The target was the dihydrofolate reductase FolM from Enterobacterales.

Target sequence: MEHHNSAPVLITGGARRIGLALARSFLQRDIPVIIAYRSDYPALNELKSLGATCIQGDFSTHDGIYRFADRVRQAAPKLRAVIHNASAWLAESAEVPPEQIMAAMLQIHVYTPYLLNQLLEPCLLGQGRQAQILST

Starting minibinder sequence: QSSVSIFSDDDDEDVEELLAFIETPGIVSIIPQSEDEYSLEFYNVETGDIRYGTLTLDDDDDLSFELIN

Computed backbone of the complex, before any changes:
Amino acid sequence: MEHHNSAPVLITGGARRIGLALARSFLQRDIPVIIAYRSDYPALNELKSLGATCIQGDFSTHDGIYRFADRVRQAAPKLRAVIHNASAWLAESAEVPPEQIMAAMLQIHVYTPYLLNQLLEPCLLGQGRQAQILST
Amino acid sequence: QSSVSIFSDDDDEDVEELLAFIETPGIVSIIPQSEDEYSLEFYNVETGDIRYGTLTLDDDDDLSFELIN
Repeated sequence: MEHHNSAPVLITGGARRIGLALARSFLQRDIPVIIAYRSDYPALNELKSLGATCIQGDFSTHDGIYRFADRVRQAAPKLRAVIHNASAWLAESAEVPPEQIMAAMLQIHVYTPYLLNQLLEPCLLGQGRQAQILST
Repeated sequence: QSSVSIFSDDDDEDVEELLAFIETPGIVSIIPQSEDEYSLEFYNVETGDIRYGTLTLDDDDDLSFELIN
């Protein structure tokens, strides 16, 4: 009776309050965790010392999402779960056009989880790199 | 400063229930309900079933989890 307990959990926004709490709880129970982060934080050193795999991702562009997904597939051919927790908040500014704020919000809250689900679903279904090879 | 401490047997049961909740492959969405309360939506990629739960953080950022039937 084989379980996927050894497959990691991917958490986006792992340095945020709820993401950090989840990552610590999983790592303390020996559940492998992959943390998506944008910029170094002191908490990342703690998570690395607990055994987390930390992968940098720039979700502000579609290319950044594709590059991040490639790094995840290379690190983990199977995933136990994908936990979407990444978010962004832009302060309103008279110098930033409202359409740029709206585009950034759509990129982080809509495009990122949608694209990551598409790109990583084979890892959740156990069709990681082998499935990609067969589809060419 | 950033150490996570589990002081209660109830906290351990909640984390184990959360781990069982995500034991099957799936996609989790975390939806803030308040400052300390989050809804979880778990989509099982194998069956297409959707399950729901609640995460709560206390003042020490200790997790509580409750499955919604």

Every structure here was generated by a model, and every effect on binding was predicted from those structures rather than measured.

Let's begin with V15→M, in the binder's second helix. With it in place, the binder was predicted to bind about as well as before. Valine had rested against the target's S25 and R29, and methionine reached the same residues, while the binder's L19 lost touch with the target's I31. The longer side chain found no new partner, so the starting sequence remained our working design.

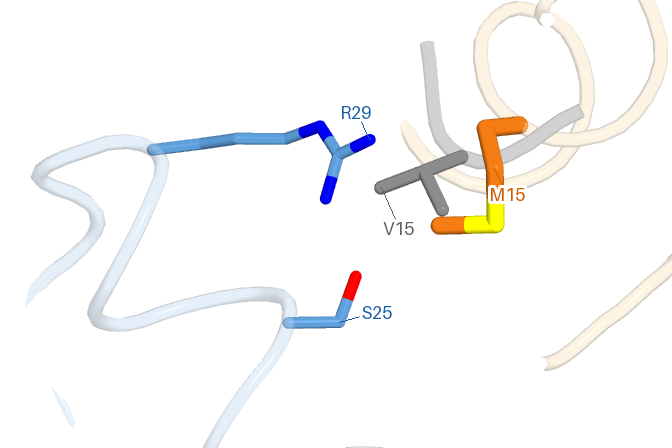
V15→M beside the target's S25 and R29, with the old side chain in gray, the new one in orange and target residues in blue. These views use one predicted model apiece and draw its polar contacts as dashes; some don't hold up in repeat predictions, and the text doesn't count them.

The S3→K variant, modelled in complex with the target, seemed no different as a binder. Neither serine nor lysine made a lasting contact from this spot in the first helix, so the added charge apparently had nothing to work with.

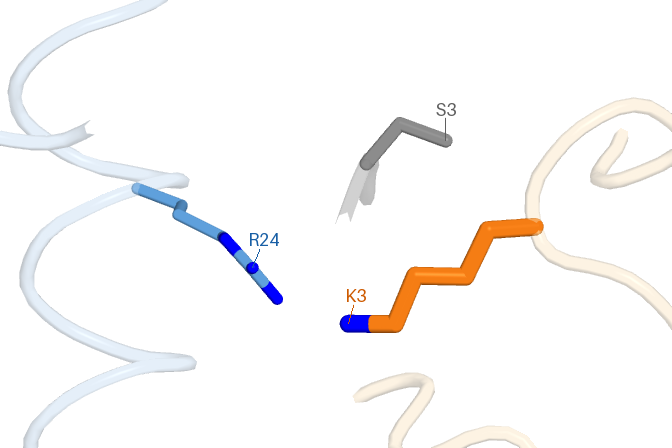
S3→K with the target's R24, the old binder laid onto the new pose.

Modelling suggested that, upon L55→R, the binder lost affinity. Leucine, on the third strand, had sat against I18 and L22 of a target helix. With arginine, no reliable bound arrangement emerged. We can infer that a charged group was a poor match for those greasy neighbours.

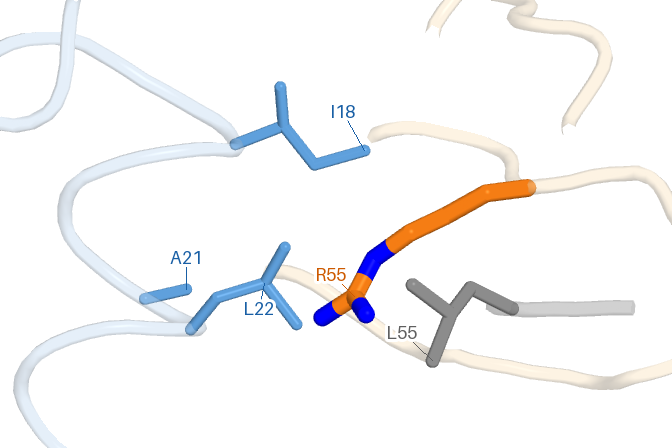
L55→R with the target's I18, A21 and L22.

With L55→Y in place, the binder was also expected to bind worse, and again its placement was uncertain. Tyrosine is largely hydrophobic, but its rigid ring and hydroxyl may not have fitted where leucine met the target's I18 and L22. Leucine stayed.

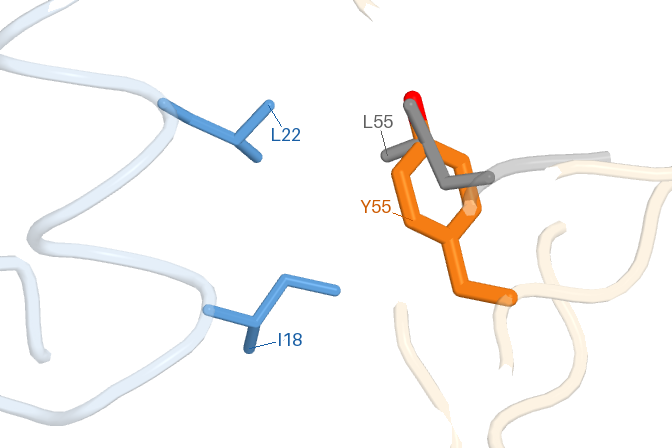
L55→Y with the target's I18 and L22.

The I6→D/V15→E variant seemed, in the model, about equal to the working design. Position 6, in the first helix, had no stable contact either way. Glutamate 15 traded valine's contacts for a salt bridge to the target's R29, but the binder's D12 lost its own bridge to that arginine. The binder's I22 also met the target's R80, while L19 lost its backbone hydrogen bond to it. These exchanges may simply have cancelled, and neither substitution was kept.

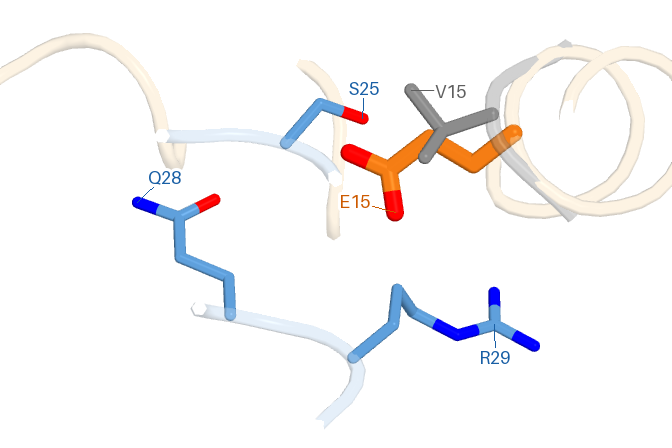
V15→E with the target's S25, Q28 and R29.

Modelling suggested that, upon D36→Q, the binder retained its affinity. This loop aspartate had formed a salt bridge with the target's R17, which neutral glutamine only grazed. Perhaps that bridge was dispensable because the binder's D61 also paired with R17. The aspartate remained.

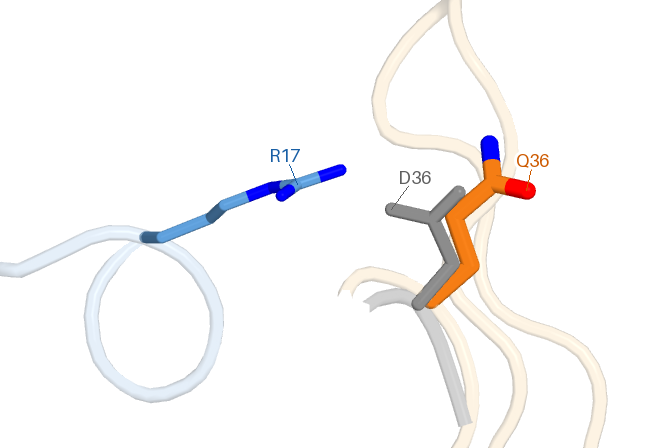
D36→Q near the target's R17.

With V15→I/L19→S in place, predicted binding was about the same. Isoleucine kept valine's contacts with the target's S25 and R29. Serine, a turn along the helix, kept the backbone hydrogen bond to the target's R80 but gave up leucine's contacts with F26, R29 and I31. The binder's E16 moved against R29, perhaps compensating in part. We stayed with the starting sequence.

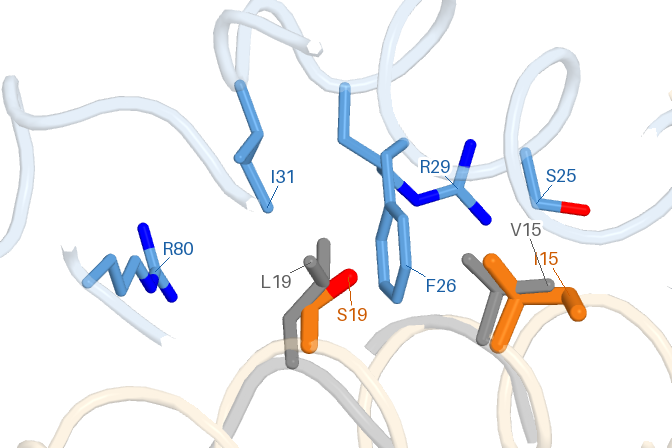
L19→S and V15→I with the target's S25, F26, R29, I31 and R80.

The G26→Q variant, modelled with the target, appeared to be a stronger binder, and it became the working design. Position 26 begins the binder's first strand, which ran alongside a target strand, backbone to backbone. Glycine had hydrogen-bonded to the target's R80 and V82; glutamine kept only the bond to V82 in this model, and the binder's D61 lay less closely against the target's R17. The contacts did not explain the gain. One possibility is that replacing flexible glycine steadied the strand.

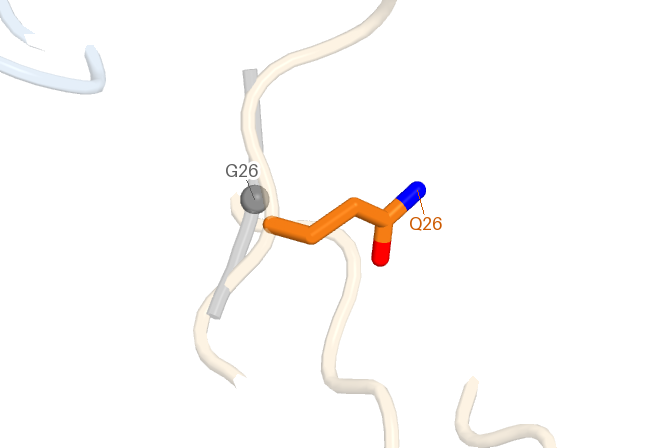
G26→Q, with no target residue close enough to be drawn.

Modelling suggested that, upon I22→L/V28→I, the binder gained affinity, and both substitutions were carried forward. In the second helix, isoleucine 22 had touched the target's A81 and made a backbone hydrogen bond to R80; leucine instead nestled against V9, F26 and R80. On the first strand, isoleucine 28 preserved valine's backbone bonds to the target's V82 and H84 and its contact with I83. Binder residues V15 and L19 shed some contacts. A better hydrophobic fit is a reasonable inference, but we cannot divide the credit between the substitutions.

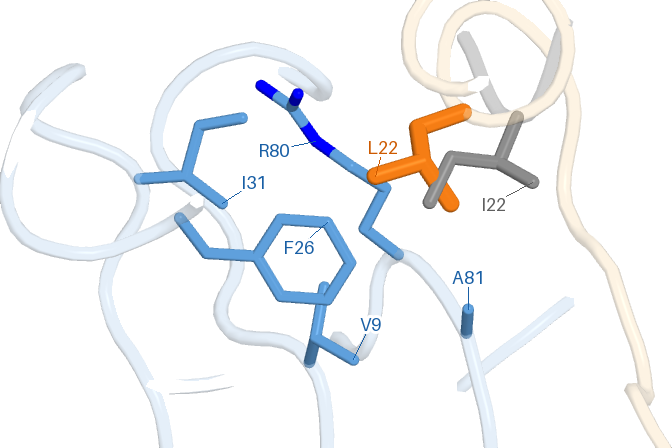
I22→L among the target's V9, F26, I31, R80 and A81.

With L55→R placed in this new working design, the binder was predicted to bind far worse. Arginine still touched the target's I18 but lost leucine's contact with the target's L22. Taken with the earlier arginine and tyrosine variants, this suggested a site that wanted a compact, nonpolar side chain.

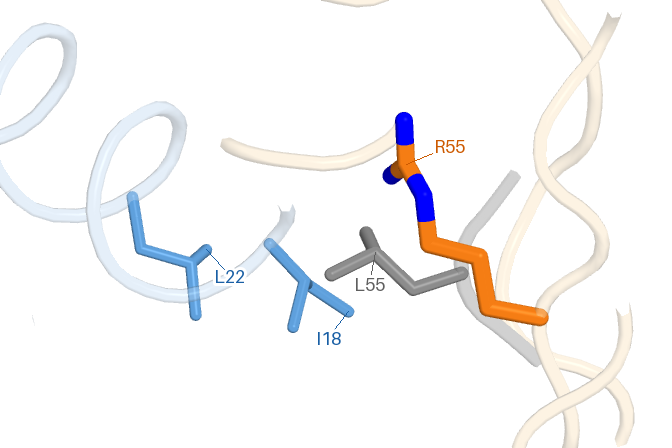
L55→R beside the target's I18 and L22.

The L19→Y/Y38→F variant was computed to bind much like the working design. Tyrosine 19 kept leucine's contacts with the target's F26, R29 and I31 and added a hydrogen bond to the backbone of S25. On the second strand, phenylalanine 38 met the target's I18 as tyrosine had. The binder's E16 gained a salt bridge to R29, while its V15 lost touch with R29 and its I30 with I18. The new polar bonds brought no evident net benefit, and the pair was set aside.

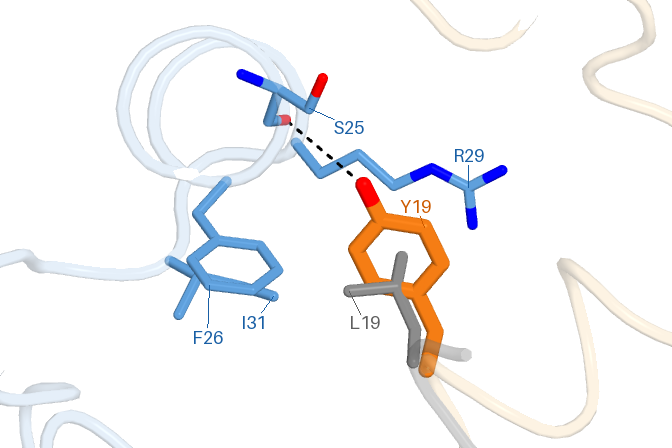
L19→Y with the target's S25, F26, R29 and I31.

Modelling suggested that, upon E23→S/L57→Q, the binder lost affinity. Position 23, in the second helix, had no persistent contact before or after. Leucine 57, on the third strand, had leaned on the target's R17 and I18, and glutamine held neither. The binder's L63 also left the target's L22, though the binder's L22 gained a backbone bond to R80. Lost nonpolar contact at 57 seemed the likelier cause, although this variant did not isolate it.

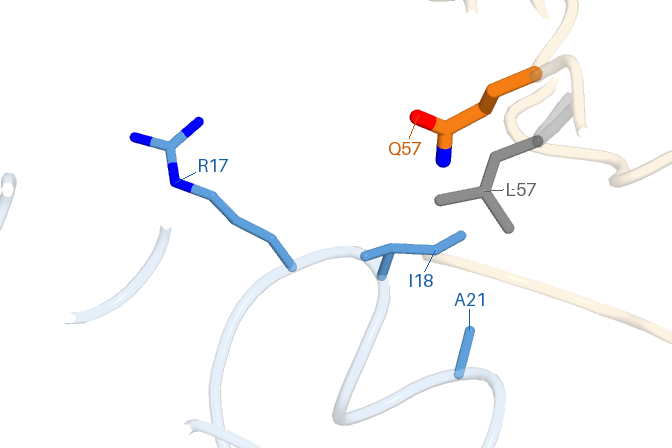
L57→Q with the target's R17, I18 and A21.

With I28→F/L57→F in place, the binder was expected to bind far worse. Phenylalanine 28 kept the backbone pairing and the contact with the target's I83, and phenylalanine 57 added A21 to its target partners R17 and I18. The binder's E16 even gained a salt bridge to R29. But the binder's L63 came away from the target's A21 and L22. Either ring, or both, may have been too bulky to let neighbouring residues settle.

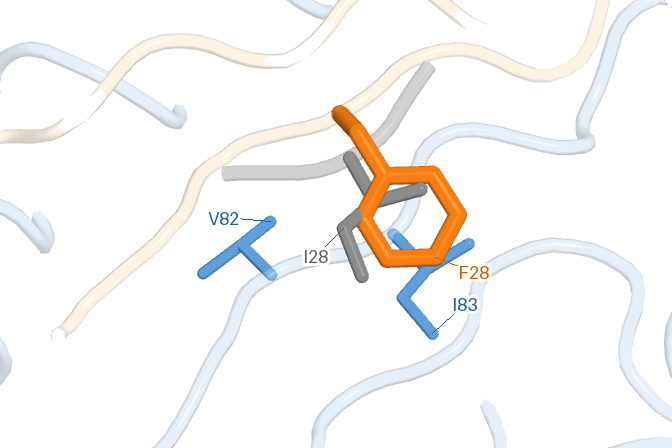
I28→F beside the target's V82 and I83.

The L22→Q/L63→Q variant seemed, when modelled, a much weaker binder, with no dependable placement on the target. Leucine 22 had covered the target's V9, F26 and R80, and leucine 63, on the fourth strand, the target's A21 and L22. Polar amides presumably suited these mostly hydrophobic patches poorly, though we cannot say which substitution cost more.

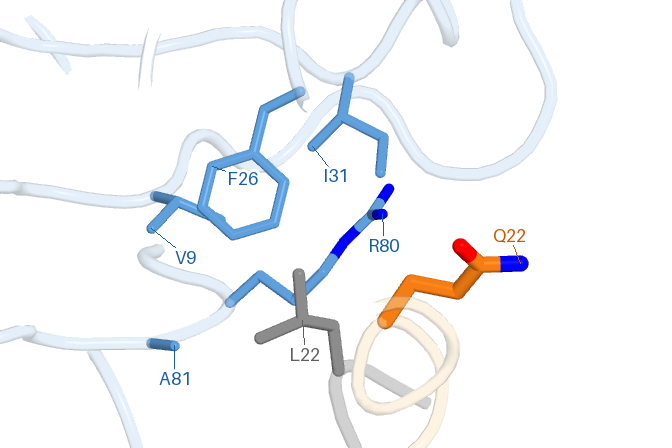
L22→Q with the target's V9, F26, I31, R80 and A81.

Modelling suggested that, upon I30→V/V45→K, affinity fell. On the first strand, the shorter valine 30 kept its backbone bond to the target's H84 and touched H84 and N85, but no longer reached I18 or I83. Lysine 45, in a loop, formed a salt bridge with the target's E121 but lost valine's contact with L125. Both substitutions surrendered hydrophobic contact, which the new charge pair apparently could not repay.

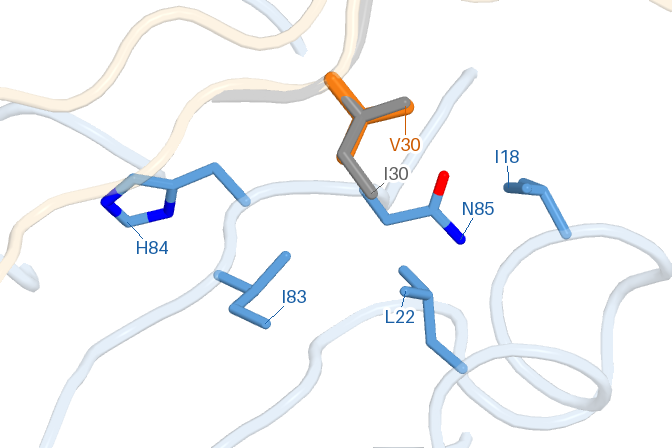
I30→V with the target's I18, L22, I83, H84 and N85.

With L18→F/L22→H in place, predicted binding was far worse. Phenylalanine 18, in the second helix, kept leucine's contact with the target's F26 and also reached the target's L22, which the binder's L55 now lost. Histidine 22 held none of leucine's contacts with the target's V9, F26 and R80. Crowding at 18, polarity at 22, or both could have been responsible.

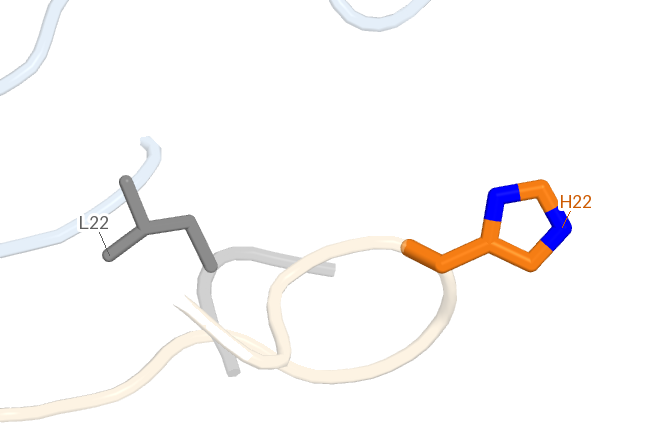
L22→H, the old binder laid onto the new pose, with no target residue close enough to be drawn.

The L57→S variant, modelled in complex, appeared to be a weaker binder. Serine hydrogen-bonded to the target's R17 but gave up leucine's nonpolar contacts with R17 and I18, and the binder's L55 and L63 both lost the target's L22. Here position 57 changed alone, so we can infer that its side chain helped seat the surrounding hydrophobic cluster.

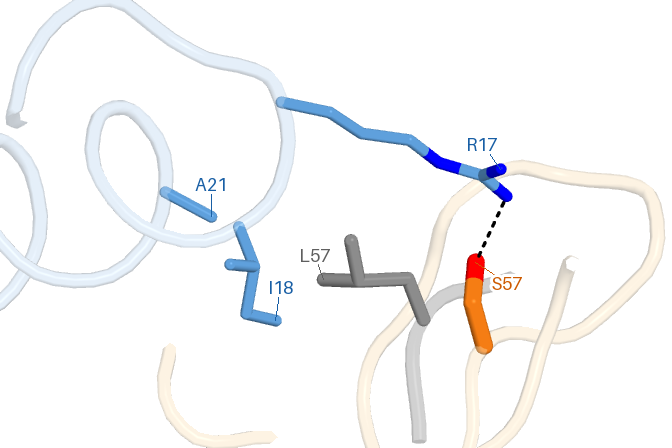
L57→S with the target's R17, I18 and A21.

Modelling suggested that, upon V15→M/L57→I, the binder gained affinity, and this became the working design. Methionine only brushed the target's S25 and R29, where valine had rested on R29. Isoleucine kept leucine's partners, the target's R17 and I18. Elsewhere, the binder's I30 lost the target's I18, and E35 lost its backbone bond to R17, so the contacts offered no clear explanation. V15→M had been neutral earlier, which hints at isoleucine, whose branched shape suits strands, but that earlier test used a different background.

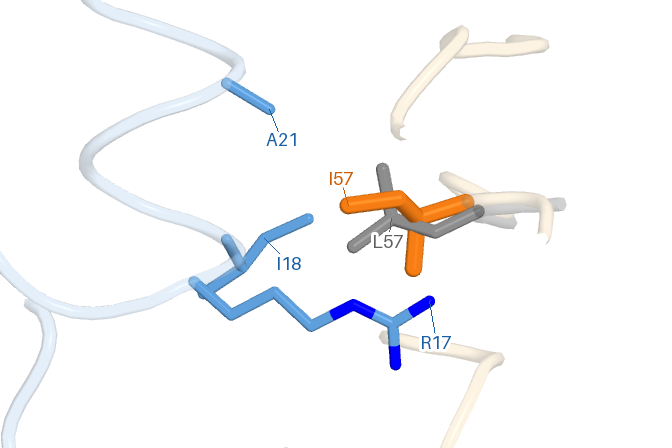
L57→I with the target's R17, I18 and A21.

With T24→E/Y38→F in place, the binder was predicted to bind about the same. At loop position 24, glutamate skimmed the target's R80 just as threonine had, without forming a salt bridge. Phenylalanine 38 again kept the contact with the target's I18, suggesting that the ring sufficed without its hydroxyl. Neither substitution was kept.

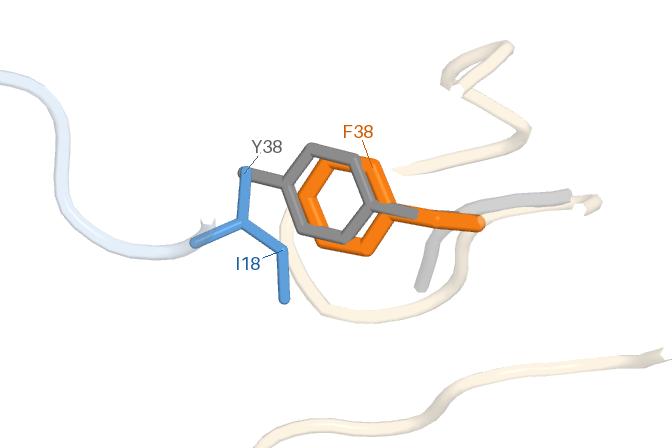
Y38→F beside the target's I18.

The best design overall therefore carried V15→M/I22→L/G26→Q/V28→I/L57→I. It was predicted to bind far better than the starting design, with a confidently modelled interface.

Final sequence: QSSVSIFSDDDDEDMEELLAFLETPQIISIIPQSEDEYSLEFYNVETGDIRYGTLTIDDDDDLSFELIN

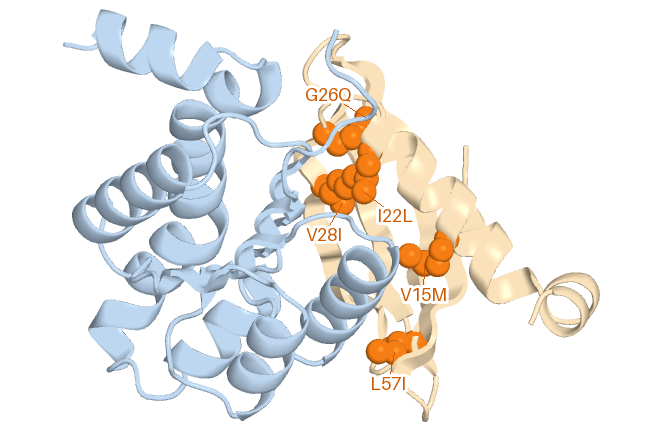
The whole final complex, with the target in pale blue, the binder in pale orange and side chains that differ from the start as orange spheres.

So what did this target want? The predictions favored a binder strand paired with the target's backbone at R80, V82 and H84, with glutamine rather than glycine at binder position 26 and isoleucines at 28 and 30 against the target's I83. Around that strand, they favored medium-sized aliphatic side chains. Binder leucines 18 and 22 covered the target's F26, with 22 also reaching V9. Leucine 55, isoleucine 57 and leucine 63 shared the target's helical patch of I18, A21 and L22, joined by an aromatic ring at 38. Binder residues P25, I27 and V45 covered the area around the target's L124, though of these only V45 was varied.

Binder positions 3, 6, 15, 19, 24 and 36 appeared tolerant, and rearranging salt bridges to the target's R17 or R29 brought no predicted gain. The predictions argued against arginine or tyrosine at 55 and serine at 57. From paired substitutions, and so less certainly, they also argued against polar residues at 22 and 63, rings at 18, 28 and 57, a shorter side chain at 30 and a charge at 45. Above all, they favored keeping close hydrophobic contact over trading it for a hydrogen bond or a salt bridge.